# Shaping a minibinder for a response regulator receiver

This site on a bacterial response regulator receiver poses a problem of mixed chemistry. Aromatic and aliphatic side chains lie among charged ones, so a binder must cover greasy surface without stranding charges away from water.

Target sequence: MSLLSKIRTTLTTHKADLSGHPHDDFVDRRRRKRLNALAGSRVLIIDDSKTVCSMLGRMLRQNQYDVAVAYNGETGLRMIKEQLPELIFLDIVLPGINGFQVLRALRKSPMTKNIPVIMISGNAQATEKYYAERIGADDFMKKPFTRADVFHRMETFINNHRRLTRMAS

Starting minibinder, 76 residues: NKALRIIKEIDQKFPQIDYLEAKLEKIEEEEEEEEEEEDEEVEEEKKEIKKKKTMLYKQILMLIKKLREVLEEENQ

This is the structural model for those sequences.
Amino acid sequence: MSLLSKIRTTLTTHKADLSGHPHDDFVDRRRRKRLNALAGSRVLIIDDSKTVCSMLGRMLRQNQYDVAVAYNGETGLRMIKEQLPELIFLDIVLPGINGFQVLRALRKSPMTKNIPVIMISGNAQATEKYYAERIGADDFMKKPFTRADVFHRMETFINNHRRLTRMAS
Amino acid sequence: NKALRIIKEIDQKFPQIDYLEAKLEKIEEEEEEEEEEEDEEVEEEKKEIKKKKTMLYKQILMLIKKLREVLEEENQ
Repeated sequence: MSLLSKIRTTLTTHKADLSGHPHDDFVDRRRRKRLNALAGSRVLIIDDSKTVCSMLGRMLRQNQYDVAVAYNGETGLRMIKEQLPELIFLDIVLPGINGFQVLRALRKSPMTKNIPVIMISGNAQATEKYYAERIGADDFMKKPFTRADVFHRMETFINNHRRLTRMAS
Repeated sequence: NKALRIIKEIDQKFPQIDYLEAKLEKIEEEEEEEEEEEDEEVEEEKKEIKKKKTMLYKQILMLIKKLREVLEEENQ
């Protein structure tokens, strides 16, 4: 990705409460504490790549998230219903039902429609991103990804109570 | 042009998916209200609806990839 995208991501982390109550004294990214949800917040990864699941799972667990993994869409949907994760990383290309179908199912159910979903793709092109967003994805992350890519995107879903939500303020 | 035809083809699949989803929901609601035992014809109908829906999502993904290729060629 371009340098401008990285700069914009850094500046986005300064999105402060506009009611005149600044959250911290932070001015730029290097002076901000890492923003994580409450320890033990549940994250589900749905991706058929054991390598991706292992790498992403390790990054998340190091930041005290509770991580579950599904290697296909059908298992992922079952785990979502049973565990009600607070955020989902969802690969587009899956064996059986694909990530678009999983995403649509989530958005149709009142129990799951508000769970933030970050789509993952090795082919992170504008066309895939457009249709993912049309179906209901909240963000889109390209493979390969860095630790910064992961946590910068997750931060956009952390509300004032340190909970993961689509309506983070 | 070629990209527009692909976009229209993708767009035509979403109403088909919506129709299949609505049909499946109605079947499932009727089963719950009537407390029906499993019926082989009803279960086969639900299975065929789910199979058609999955096929449409596979076609959407294939068409999205084709659209990307067409747009990349047009930029050369």

All complexes here are modelled, and the binding outcomes drawn from them are computed, not measured. Each variant is made from, and compared with, the working design, the best so far. Residues belong to the binder unless identified as the target's.

## Contacts along both binder helices

What follows from F14L+L71I, when Phe14 rests against target Tyr131, Arg134 and Ile135, and Leu71 grazes target Thr127?

Prediction: The pair is expected to reduce affinity sharply. Leu14 only brushes target Arg134, while Ile71 meets target Leu11. Leucine probably cannot cover the surface that the ring does.

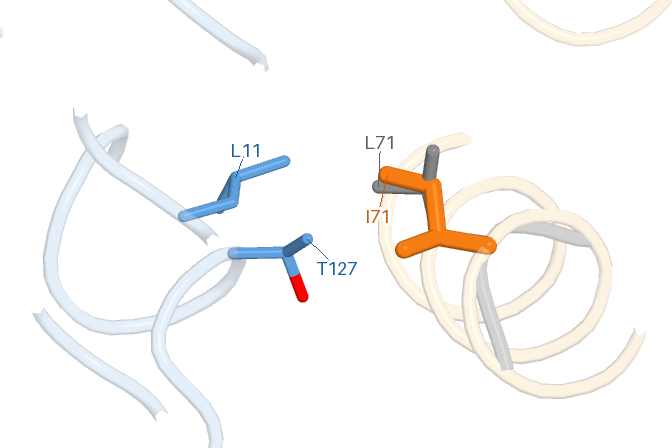
L71I near target Leu11 and Thr127, overlaid with the old side chain gray, the new orange and target residues blue. In every panel, a dashed line is a polar contact in that particular model; the description keeps to bonds found in a majority of the models.

Glu21 forms salt bridges with target Arg104 and Lys108, and Leu61 contacts target Ile92. How does E21D+L61G fare?

Prediction: It is expected to be a weaker binder. Asp21 touches target Lys108 without either bridge, and Gly61 skims target Phe100. Shorter reach, lost packing or glycine's poor helix propensity could be responsible.

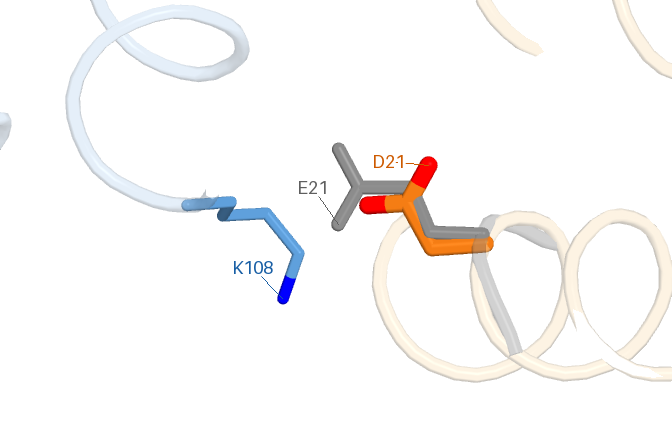
E21D beside target Lys108.

What about K53M+I64M, where Lys53 grazes target Gln101 and Ile64 nestles among target Phe100, Thr127, Glu128 and Tyr131?

Prediction: Predicted affinity is lower. Met53 stays marginal and Met64 loses target Thr127, although Asp11 gains a hydrogen bond to target Tyr131. A long, unbranched chain may fit position 64 less snugly.

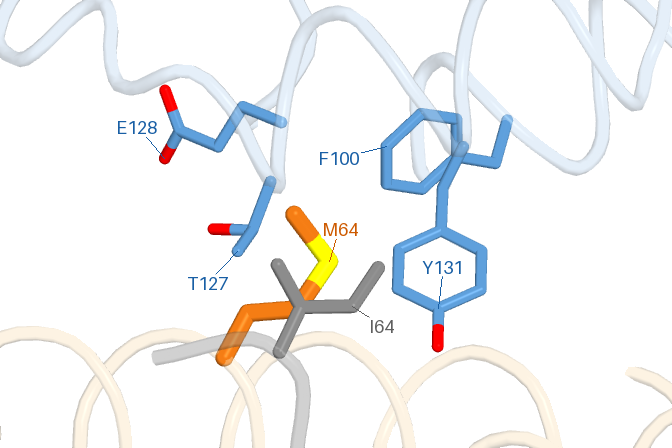
I64M among target Phe100, Thr127, Glu128 and Tyr131.

## The face of the second helix

Tyr57 lies against target Phe100, Gln101 and Arg104, with a backbone hydrogen bond to target Asn98. What happens when it changes alongside Ile64 in Y57N+I64M?

Prediction: This is predicted to be strongly deleterious. No reliable binding geometry emerges. Since the previous variant still docks with Met64, removing the ring is the likelier cause.

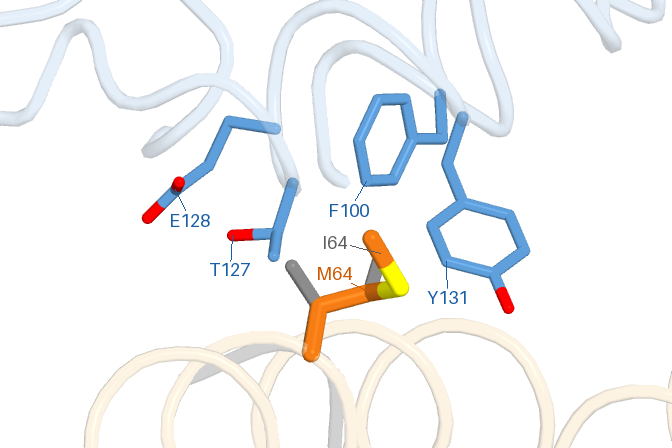
I64M superimposed on the earlier complex, by target Phe100, Thr127, Glu128 and Tyr131.

How does Y57E+L67A compare, replacing the same tyrosine and Leu67, which contacts target Thr127?

Prediction: A much weaker binder is expected, and its placement is uncertain. Glutamate presumably cannot replace aromatic packing, even near target Arg104, and alanine offers less nonpolar surface.

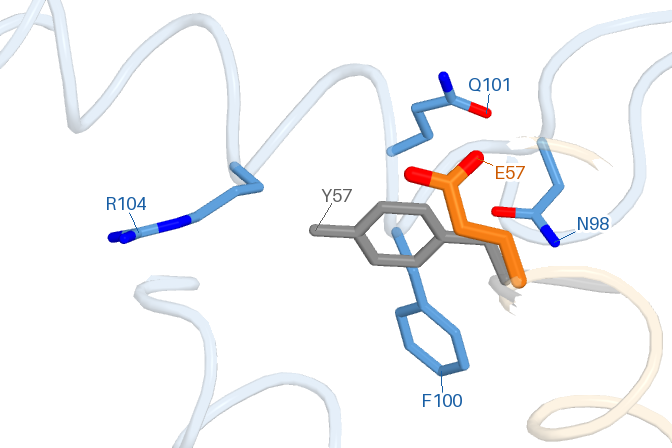
Y57E superimposed on the earlier complex, by target Asn98, Phe100, Gln101 and Arg104.

Ile64 sits between target Phe100 and the helix bearing target Tyr131, while Lys65 hardly reaches target Val93 and Glu128. What does I64V+K65F do?

Prediction: It is expected to enhance affinity and becomes the working design. Val64 gives up target Phe100, keeps its other partners and adds a backbone hydrogen bond to target Thr127. Phe65 settles against target Val93 and Glu128. Either the compact valine or the added ring could supply the gain.

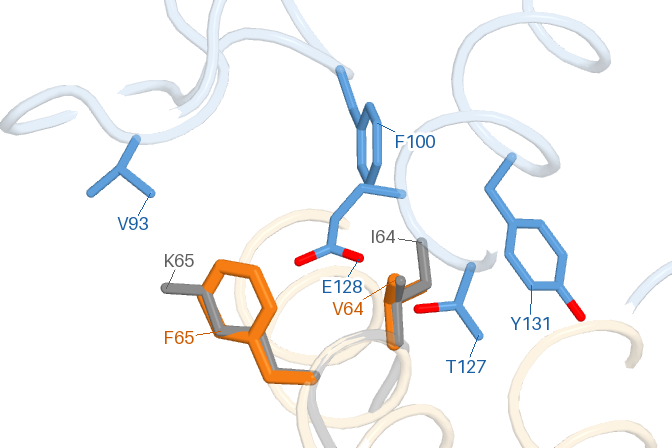
I64V+K65F with target Val93, Phe100, Thr127, Glu128 and Tyr131.

Thr54 touches target Ile97 and hydrogen-bonds to target Gln101, which Tyr57 also contacts. What comes of T54Q+Y57H?

Prediction: Predicted affinity is far lower. Gln54 keeps target Ile97 but bonds instead to the backbone of target Gly96. His57 loses target Arg104, which Ile17 now touches. The smaller ring and the relocated bond may both cost something.

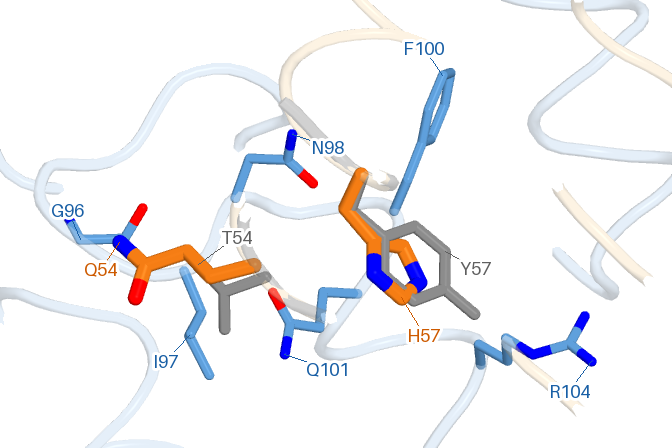
T54Q+Y57H with target Gly96, Ile97, Asn98, Phe100, Gln101 and Arg104.

What is the effect of E25D+I60V, given that Glu25 has no lasting partner and Ile60 leans on target Phe100?

Prediction: It is predicted to be neutral and is not kept. Asp25 remains unengaged and Val60 still reaches target Phe100, so the extra carbon seems dispensable.

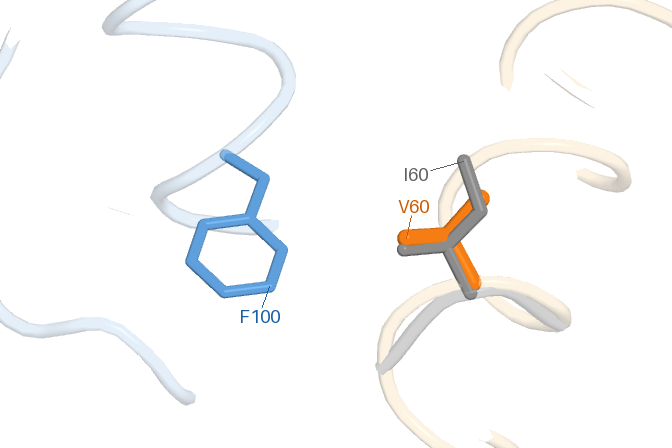
I60V beside target Phe100.

## The flanks of the interface

Glu21 pairs with target Arg104 and Lys108, while Arg68 now bridges to target Glu128 and touches target Gln125 and Thr127. How does E21M+R68A perform?

Prediction: Affinity is expected to fall steeply, and the model finds no dependable arrangement. Removing complementary charges from both helices plausibly explains this.

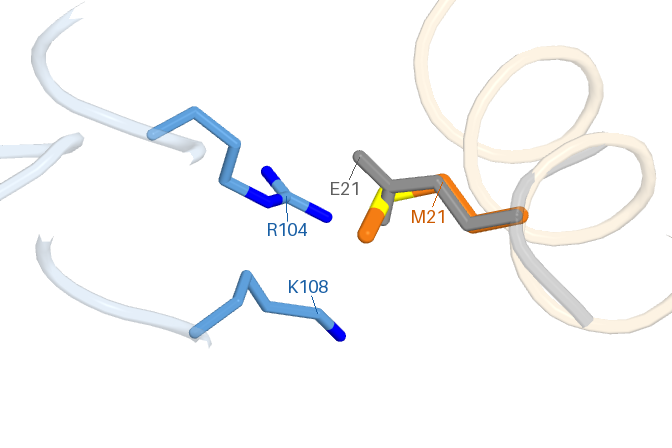
E21M superimposed on the earlier complex, by target Arg104 and Lys108.

What does I7N+I17F bring, where Ile7 lies against target Leu3, Leu4 and Ile7, and Ile17 makes no persistent contact?

Prediction: The variant is far inferior by the score and cannot be placed with confidence. Polar asparagine probably suits that greasy patch poorly, though the bulk of Phe17 could also interfere.

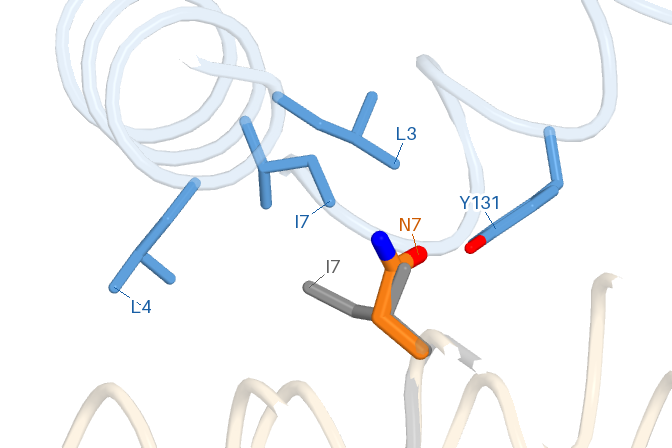
I7N superimposed on the earlier complex, by target Leu3, Leu4, Ile7 and Tyr131.

Asn1, at the binder's tip, brushes target Leu4, and Lys58 skims target Gly96 and Asn98. Where does N1D+K58N stand?

Prediction: Predicted affinity is about the same, so the working design stays. Asp1 has no stable partner, and Asn58 hydrogen-bonds to target Asn98, perhaps merely replacing a bond to water.

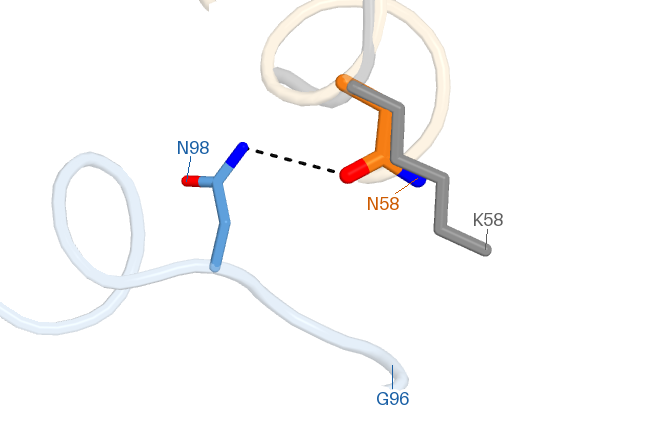
K58N near target Gly96 and Asn98.

## Around the target helix bearing Thr127 and Tyr131

What results from K47D+V64M, when Lys47 has no regular contact and Val64 fits against target Thr127, Glu128 and Tyr131?

Prediction: The pair is predicted to be deleterious. Asp47 stays free, while Met64 trades target Thr127 for target Phe100. Ile60 loses target Phe100, Phe65 loses target Val93 and Arg68 loses its salt bridge, suggesting that methionine crowds its neighbours.

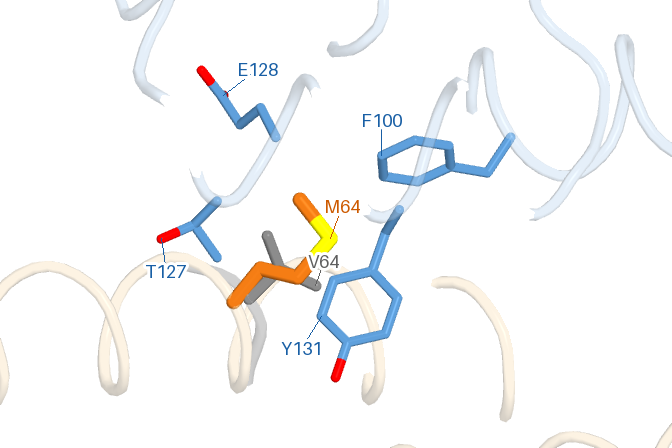
V64M among target Phe100, Thr127, Glu128 and Tyr131.

And V64M+F65K, which changes that valine along with the ring covering target Val93 and Glu128?

Prediction: This is expected to be a far weaker binder. Met64 again misses target Thr127, Lys65 finds no lasting partner, Leu61 leaves target Ile92 and the Arg68 bridge breaks. New contacts from Asp11 and Arg68 apparently do not compensate. The steeper drop than with K47D+V64M suggests that Phe65 matters.

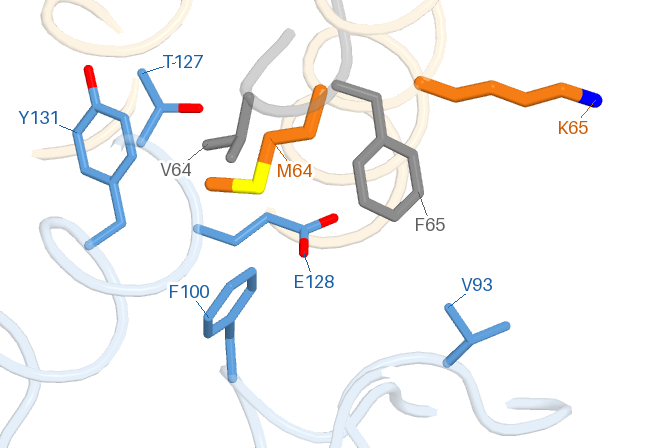
V64M+F65K with target Val93, Phe100, Thr127, Glu128 and Tyr131.

Glu21 bridges to target Arg104 and Lys108, and Leu71 lightly touches target Leu4, Ile7, Arg8 and Thr127. How does E21D+L71I fare?

Prediction: Affinity is expected to be essentially unchanged, and neither substitution is kept. Asp21 loses both bridges but touches target Lys108, and Ile71 meets target Leu11. Unless these effects cancel, F14L and L61G probably account for the earlier losses.

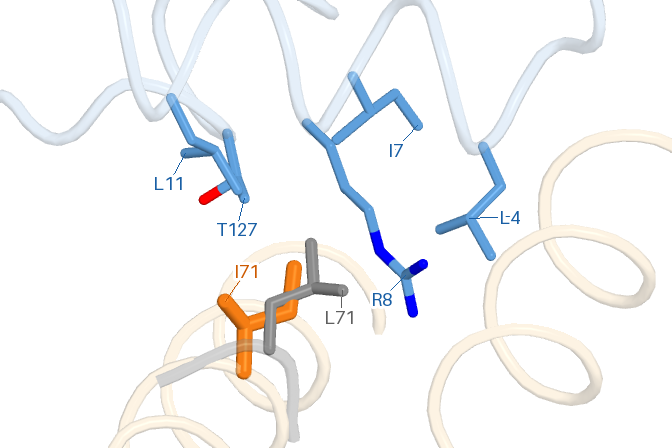
L71I near target Leu4, Ile7, Arg8, Leu11 and Thr127.

What does I10F+L71R do, with Ile10 resting on target Tyr131 and Leu71 making only those glancing contacts?

Prediction: It is expected to reduce affinity greatly. Phe10 keeps target Tyr131 and Arg71 grazes target Thr127. Val64, Leu67 and Arg68 gain contacts, but binder Ile7 loses target Leu3 and Leu4, and Val64 loses its hydrogen bond. The larger side chains may shift the binder's seating.

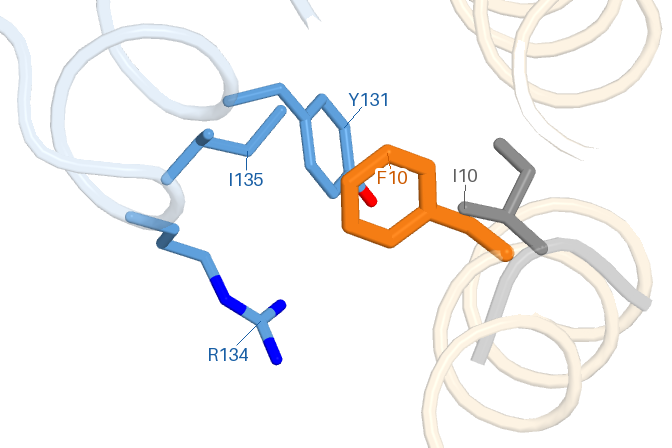
I10F beside target Tyr131, Arg134 and Ile135.

## Around target Phe100

Leu61 now covers target Ile92, Asn98 and Phe100, while Glu72 just reaches target Gln125. What follows from L61R+E72R?

Prediction: Predicted affinity is much lower, with no trustworthy model of the complex. Forcing a charge into the largely nonpolar site at position 61 is a likely cause.

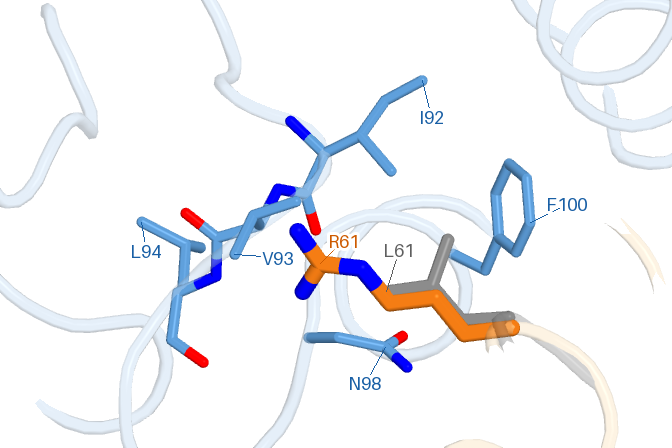
L61R superimposed on the earlier complex, by target Ile92, Val93, Leu94, Asn98 and Phe100.

How does E25D+Y57W compare, given that Glu25 is unengaged and Tyr57 spans target Phe100, Gln101 and Arg104?

Prediction: It is predicted to be beneficial and becomes the working design. Trp57 keeps those contacts and the backbone bond to target Asn98, and also reaches target Ile135. Asp25 forms a salt bridge with target Lys108, while Val64 loses its hydrogen bond. The neutral result for E25D+I60V points toward the larger ring, but the new bridge may contribute.

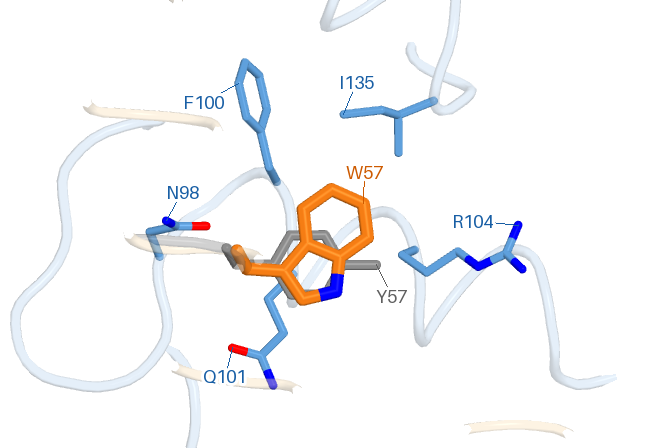
Y57W with target Asn98, Phe100, Gln101, Arg104 and Ile135.

## The whole interface

The best design carries E25D+Y57W+I64V+K65F and is far superior to the start by the score, with a confidently predicted interface.

Final sequence: NKALRIIKEIDQKFPQIDYLEAKLDKIEEEEEEEEEEEDEEVEEEKKEIKKKKTMLWKQILMLVFKLREVLEEENQ

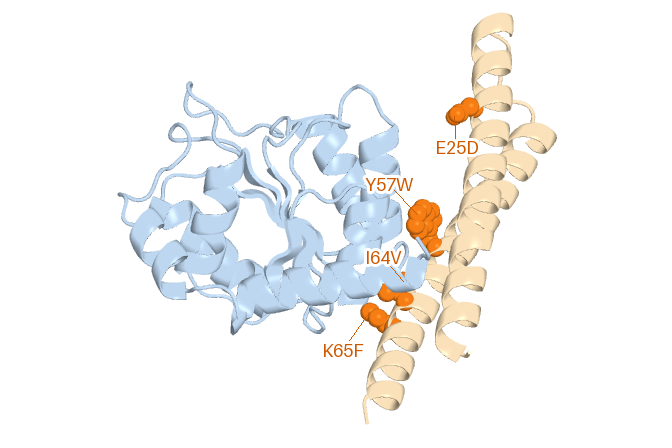
The final complex, with the target pale blue, the binder pale orange and the substituted side chains as orange spheres.

The predictions favor a nonpolar centre on the second helix: a large aromatic at position 57, leucine at 61 by target Ile92 and Phe100, a compact branched residue at 64, and phenylalanine at 65 over target Val93. On the first helix, they favor keeping Ile7, Ile10 and Phe14. Around this core, the models pair acidic residues at 11, 18, 21 and 25 with target Arg134, Arg104 and Lys108, and Arg68 with target Glu128.

Because substitutions come in pairs, individual roles remain inferences. With that caution, the predictions argue against smaller polar residues at 57, glycine or arginine at 61, methionine at 64, and removing the charges at 21 and 68 together.